# A minibinder against endoribonuclease YbeY

The binder covers a surface of Acidimicrobiales endoribonuclease YbeY where strands, an adjoining helix and several loops present hydrophobic side chains among acidic ones.

Target sequence: MDNHELPTVETFDERSEDTTVVELDNLATLMAGVLNREGIASTGEASLTLVDPARIAELKAEHLDGDGSPTDVLSFPIDGIEGDSDETGVILVGDIVVCPSVAENQAGEHAGSTQDELALLVIHGSLHLTGWDHAEPEEQAKMWSREKELMIELHGQPARDPWGFDGNGSGSAPATDDGERS

Starting binder, 67 residues: RRVVRALYARIRRRGDRLVALVILAPSDRVEPGEEAFVVIEDGDRPLLFRLTREQRNGISYYRGELV

A model of the two together, with the target as the first chain:
Amino acid sequence: MDNHELPTVETFDERSEDTTVVELDNLATLMAGVLNREGIASTGEASLTLVDPARIAELKAEHLDGDGSPTDVLSFPIDGIEGDSDETGVILVGDIVVCPSVAENQAGEHAGSTQDELALLVIHGSLHLTGWDHAEPEEQAKMWSREKELMIELHGQPARDPWGFDGNGSGSAPATDDGERS
Amino acid sequence: RRVVRALYARIRRRGDRLVALVILAPSDRVEPGEEAFVVIEDGDRPLLFRLTREQRNGISYYRGELV
Repeated sequence: MDNHELPTVETFDERSEDTTVVELDNLATLMAGVLNREGIASTGEASLTLVDPARIAELKAEHLDGDGSPTDVLSFPIDGIEGDSDETGVILVGDIVVCPSVAENQAGEHAGSTQDELALLVIHGSLHLTGWDHAEPEEQAKMWSREKELMIELHGQPARDPWGFDGNGSGSAPATDDGERS
Repeated sequence: RRVVRALYARIRRRGDRLVALVILAPSDRVEPGEEAFVVIEDGDRPLLFRLTREQRNGISYYRGELV
């Protein structure tokens, strides 16, 4: 891995009830690596926040007229990759909000382990911050292929195939507030 | 004139300017063309931000610009 100037990822753990073990610094390093592979360098700034299930359900409700049920990740782009550049050149890429206990509950049917699932969510959310979308099947296939590449390069092989490329997995990216997966 | 409460607010710095990412409760939704503001604490300082509704990747939220 080339050691280029990486974007800054600020982390916040705002949980009060969720006790799922999270290696937050590792996830922030992963997020920075994904953003860098997508073209964001040291002028990029982003954040990664961990929250409880009730909190992420609250945040989801604004976007989807949601029923208040928890989701595992939300992504809020600010500048993305083609954002407003000012005199400082700072790019405010965006924020990711993750609920580790929801991810833990989904892991057995997706990436296999909690740590693999969290890594997948961070990769998925980071691609959304940089403009990837999966509303159409062709776009979804391209995004999933990219997720797999980044997962293997920056994290490692997941315990289970969450994308269904082998035809044996449950097949889907992690849930987002756009309703793609739950 | 209309001041709402944020469910989530994150202040970010862009040079000498402050920008905020803001999420509102559904009952406080700002309609297109409506002018609305939020007060966010920066340390002990209450700061007033003007809201602009953003929509990216099917997600609706708000950008705050310091007044």

All structures here are predicted, and every change in binding is a computational estimate rather than a measurement. Each trial mutates the running best, which is initially the starting binder.

## Binder strands 2 and 5

Trial 1 tries P26A, I59R and Y62L; predicted binding holds steady, and the mutations are not kept. Binder A26 swaps proline's packing on target A61 and E62 for a backbone hydrogen bond with E62. Binder R59 leaves target H63 and F76 and only grazes H128 and W132, while binder L62 has no lasting partner. The binder also shifts position, and its gains and losses may cancel.

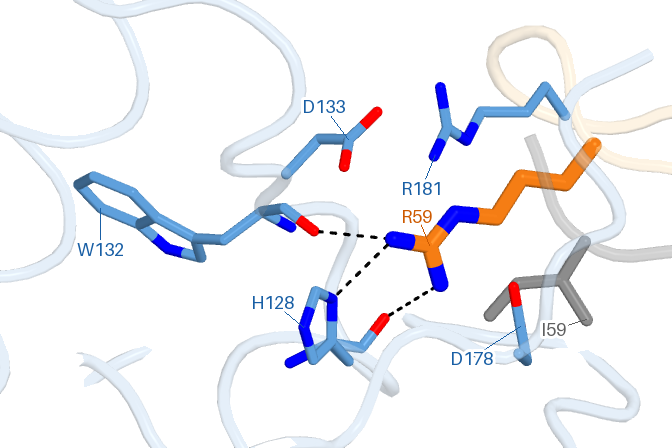
I59R near target H128 and W132, with the old binder overlaid on the new pose, the old side chain gray, the new one orange and target residues blue. In every panel, a dashed line is a polar contact in that particular model; the description keeps to bonds found in a majority of the models.

Trial 2 builds I23P and Y61L into the running best, giving a far weaker predicted binder that is set aside. Binder I23 had rested on target L59, E62 and F76, and binder Y61 on target F76 and P77. The variant cannot be placed reliably. Proline may disrupt the strand, and leucine lacks tyrosine's flat ring, so either could be responsible.

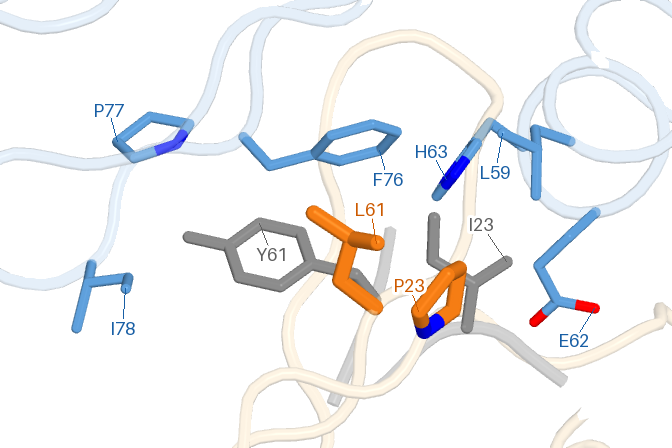
I23P and Y61L overlaid on the earlier pose, near target L59, F76 and P77.

In trial 3, the I23T and Y62R variant is predicted to bind less tightly and is also dropped. Its placement is again uncertain. Binder Y62 had only brushed target E62, so a polar threonine facing target L59 and F76 is a plausible cause, though not an isolated one.

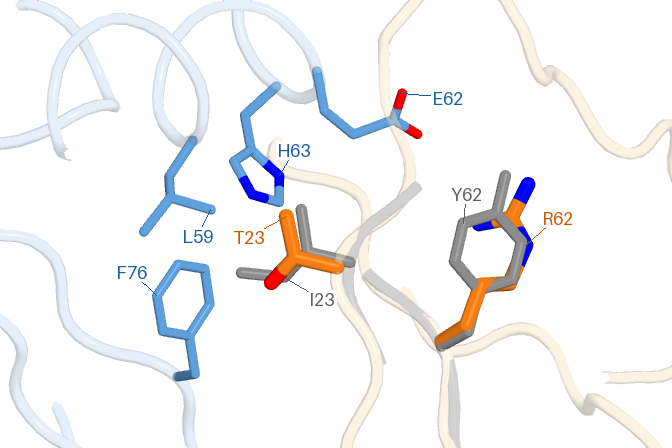
I23T and Y62R overlaid on the earlier pose, near target L59, E62 and F76.

## Binder arginines on strands 1 and 4

Trial 4 tries R12K; modelled binding rises, and the variant becomes the running best. Binder K12 keeps the salt bridge to target D95 and the packing on L92, while exchanging contacts with target E45 and A46 for one with I78. The slimmer lysine may fit better where an acid lies beside hydrophobic side chains.

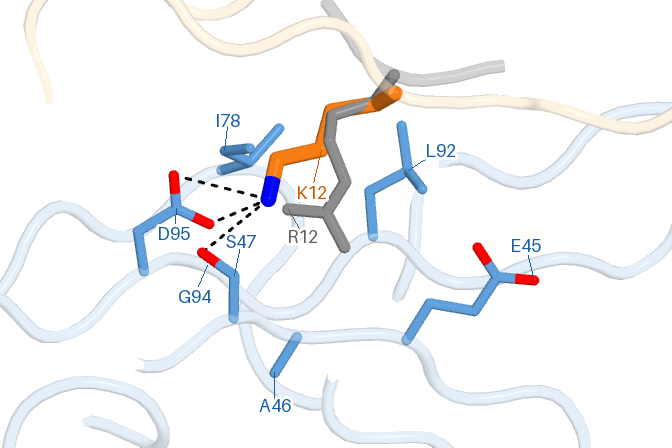
R12K among target E45, I78, L92 and D95.

Trial 5 builds the R10H variant, which is computed to be neither stronger nor weaker, so R10 stays. Histidine still lies against target F12. The salt bridge to target E14 becomes a hydrogen bond, and the hydrogen bond to target T49 becomes packing. Both flat, polar groups seem able to serve these partners.

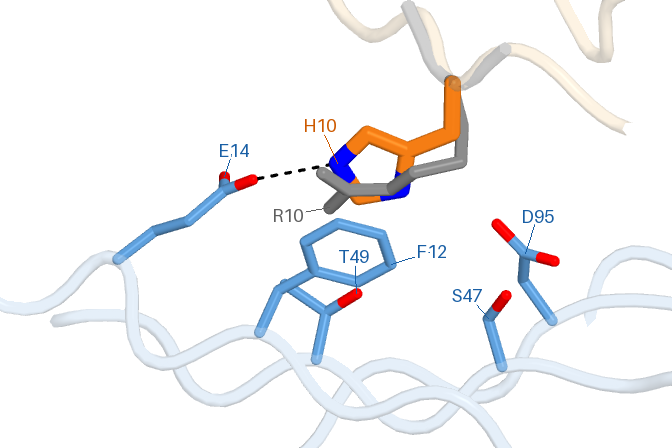
R10H beside target F12, E14 and T49.

In trial 6, the R56M variant is expected to bind about as tightly as the running best and is not retained. Arginine's contact with target P77 gives way to methionine's with I78 and D79, apparently an even trade between long, flexible side chains.

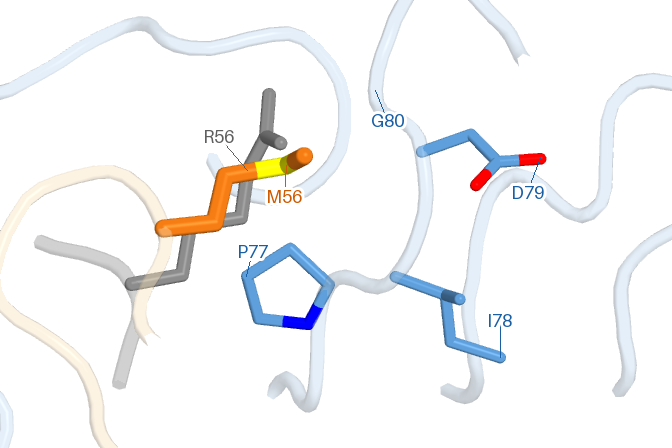
R56M near target P77, I78 and D79.

## Around target F76 and D95

Trial 7 tries I23E with I59V; predicted binding drops sharply, and both are discarded. In the running best, binder I23 sits against target F76, whereas binder I59 only skims that region. No dependable arrangement emerges for the variant. Burying a carboxylate against an aromatic ring is a likely cost, although valine may contribute.

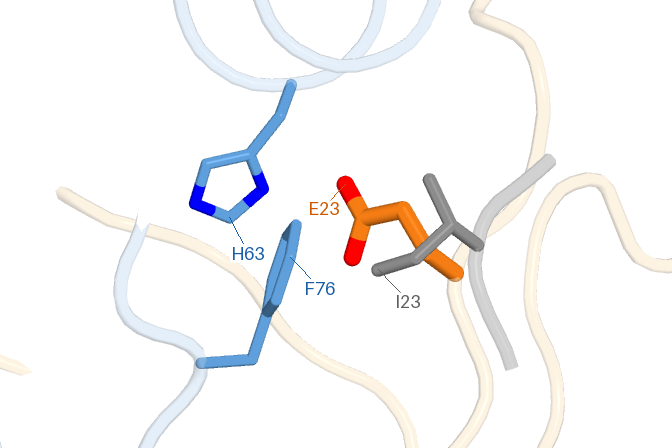
I23E with target H63 and F76.

Trial 8 builds Y8W and I23V together, giving a stronger predicted binder that is carried forward. Binder W8 retains tyrosine's packing on target L59 and V97, adds R55, and hydrogen-bonds to E14. It now leans on target D95 instead of hydrogen-bonding to it. Binder V23 keeps target F76 and also meets L59. The larger ring may fill this surface better, while valine remains nonpolar and suited to a strand, but their shares of the gain are unknown.

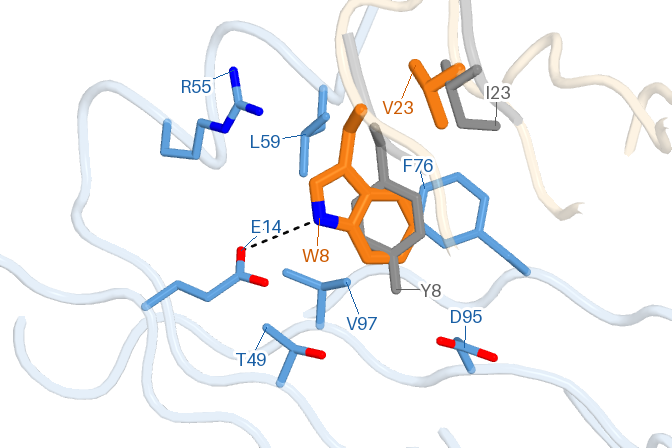
Y8W and I23V among target E14, R55, L59, F76 and V97.

In trial 9, the K12E and Y61P variant is modelled as binding far less tightly and is rejected. Binder K12 had paired with target D95, and binder Y61 had covered target F76 and P77, hydrogen-bonding to the latter's backbone. The variant has no trustworthy placement. Glutamate could repel target D95, while proline removes the aromatic ring and could distort binder strand 5.

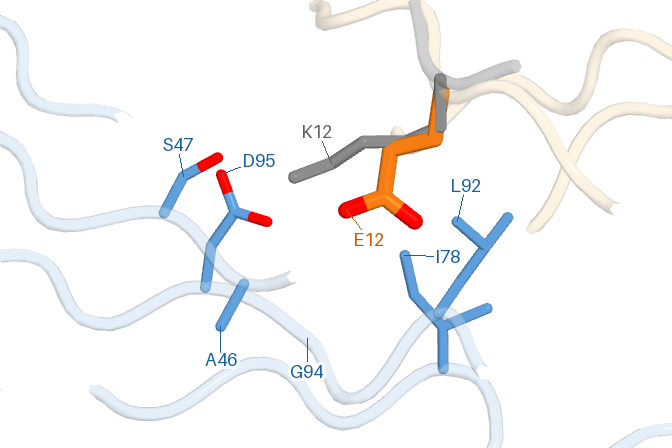
K12E overlaid on the earlier pose, near target I78, L92 and D95.

## Along target P77 and L92

Trial 10 tries R56A; computed binding rises, making this the running best. Alanine touches target P77 as arginine did, and neighbouring binder N57 gains a contact with target H128. Since methionine gave no benefit here, a short side chain may be what lets the adjacent binder loop settle against the target.

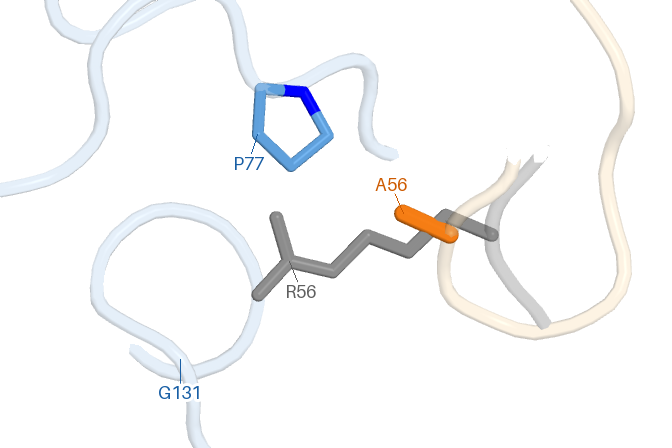
R56A beside target P77 and G131.

Trial 11 builds the L21F variant, a much weaker binder by prediction, so L21 stays. Leucine contacts target F76 and D95, whereas phenylalanine meets I78 and L92. The whole binder moves: its W8 loses target E14 and R55, and its R10 loses a salt bridge to target D95. The ring is probably too bulky to fit without displacing the neighbouring strand.

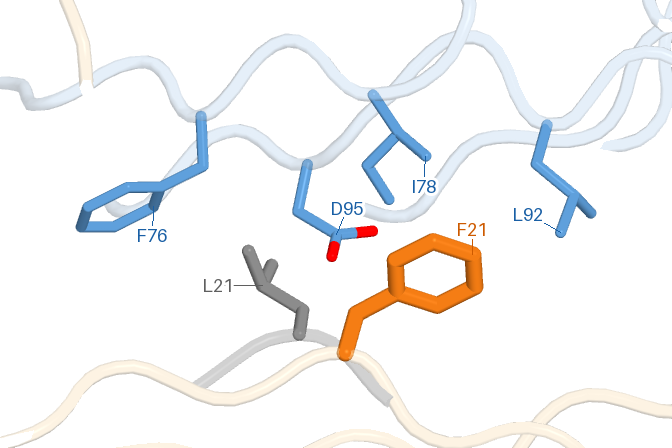
L21F among target F76, I78, L92 and D95.

In trial 12, the R13I variant has about the same predicted affinity and is not adopted. Either side chain makes only glancing contact with target E45, V90 and L92, which may be why losing the charge matters little.

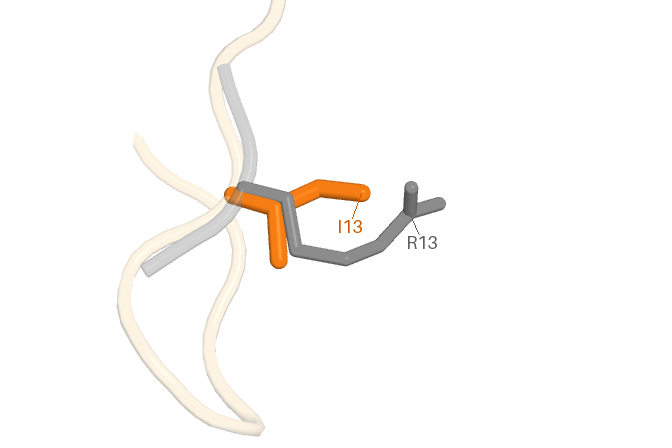
R13I, with no target residue near enough to draw.

Trial 13 tries R17E; modelled binding holds steady, and R17 remains. A salt bridge to target D86 turns into a close approach of two negative charges, which would normally be unfavorable. Binder R14 gains target V90 and binder P26 loses target A61, but the contacts do not clearly explain the tolerance.

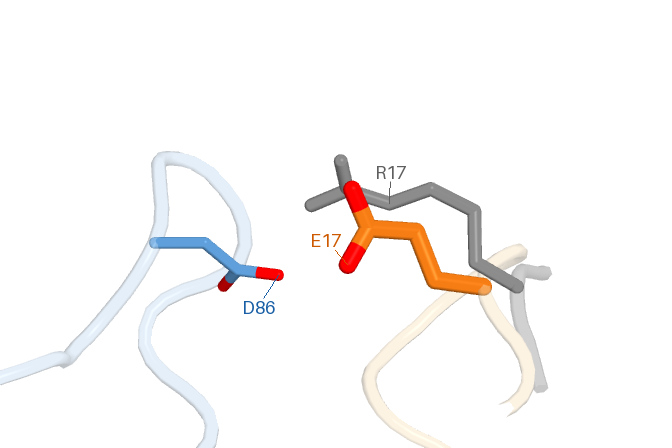
R17E next to target D86.

Trial 14 builds the A56Q variant, which is predicted to be the weaker binder, so A56 stays. Glutamine still touches target P77, but binder R10 loses its salt bridge to target D95, and packing on target A61 and L74 disappears. A new backbone hydrogen bond from binder S60 to target H63 apparently does not compensate. This too suggests a preference for a small residue at binder position 56.

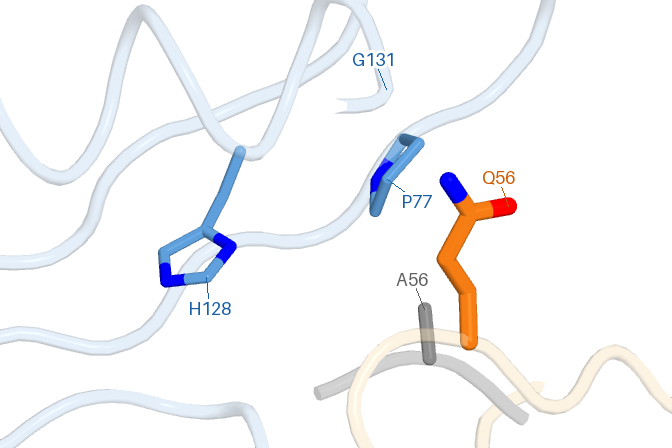
A56Q near target P77, H128 and G131.

## Target loops at T43 and H63

In trial 15, the K12H, G15K and S60F variant is predicted to bind more tightly and becomes the running best. Binder H12 replaces lysine's salt bridge to target D95 and hydrogen bond to S47 with hydrogen bonds to E45 and D95. It keeps target I78 and L92 and also reaches G94. Binder K15 rests on target T43, where glycine made no contact, and binder F60 covers target H63 and L64 in place of serine's contact with E62. Broader packing may outweigh the lost salt bridges, but no single mutation can take the credit.

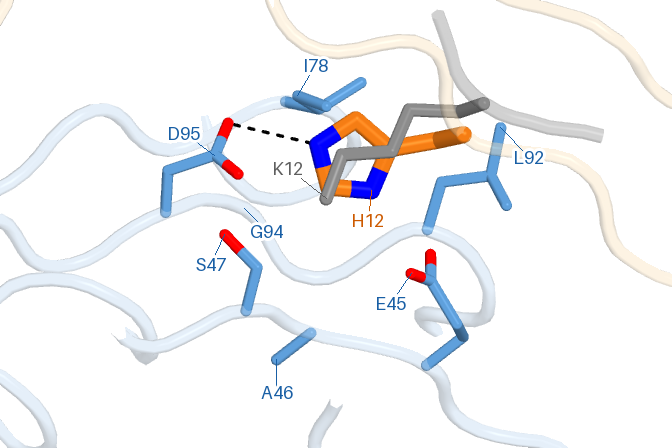
K12H among target E45, I78, L92, G94 and D95.

Trial 16 tries L24Q, F60L and Y62M; predicted binding drops steeply, and none is kept. Binder positions 24 and 62 lose their faint contact with target E62. Binder L60 makes a backbone hydrogen bond to target H63 but lacks phenylalanine's packing on H63 and L64, and binder K15 loses target T43. Removing the ring may matter, though the other mutations could also unsettle the binder.

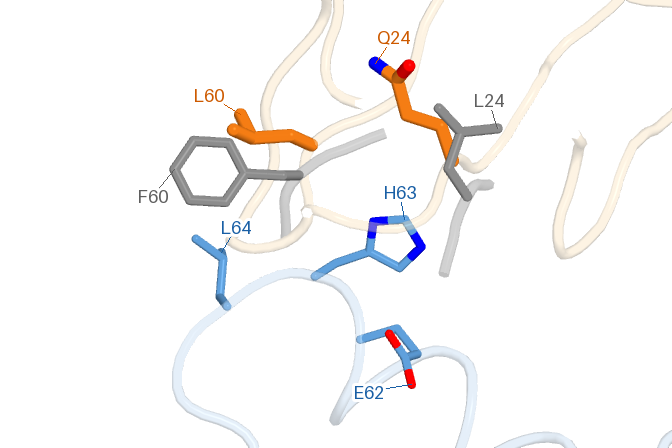
F60L and L24Q near target E62, H63 and L64.

## The whole interface

The best design overall comes from trial 15 and is predicted to bind far better than the start, with a confidently modelled interface. It carries Y8W, R12H (by way of lysine), G15K, I23V, R56A and S60F.

Final binder: RRVVRALWARIHRRKDRLVALVVLAPSDRVEPGEEAFVVIEDGDRPLLFRLTREQANGIFYYRGELV

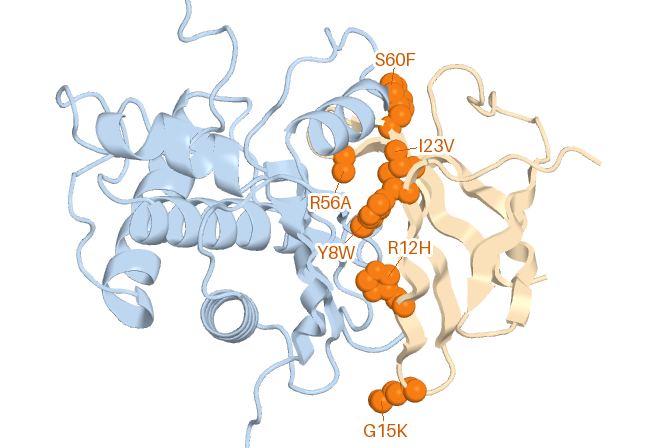
The final complex, with the target pale blue, the binder pale orange and side chains that differ from the start as orange spheres.

The predictions favor a hydrophobic centre of modest side chains over target L59, F76 and I78, with leucine at binder position 21 and valine or isoleucine at 23. Aromatic residues surround it in the best design: binder W8 against target L59 and V97, binder F60 against target H63 and L64, and binder Y61 against target F76 and P77. Support for these rings, and for position 23, comes only from combined mutations.

Toward target D95, the predictions favor lysine over arginine at binder position 12, or histidine alongside G15K and S60F. Arginine or histidine serves at binder position 10, facing target E14, and alanine is preferred at binder position 56, beside target P77. Binder positions 13 and 17 appear tolerant.

On the binder, the predictions argue against a bulky ring at 21 and long side chains at 56. With less certainty about the individual causes, they also argue against polar or charged residues at 23, an acid at 12, proline in the contacting strands, and loss of the rings at 60 and 61.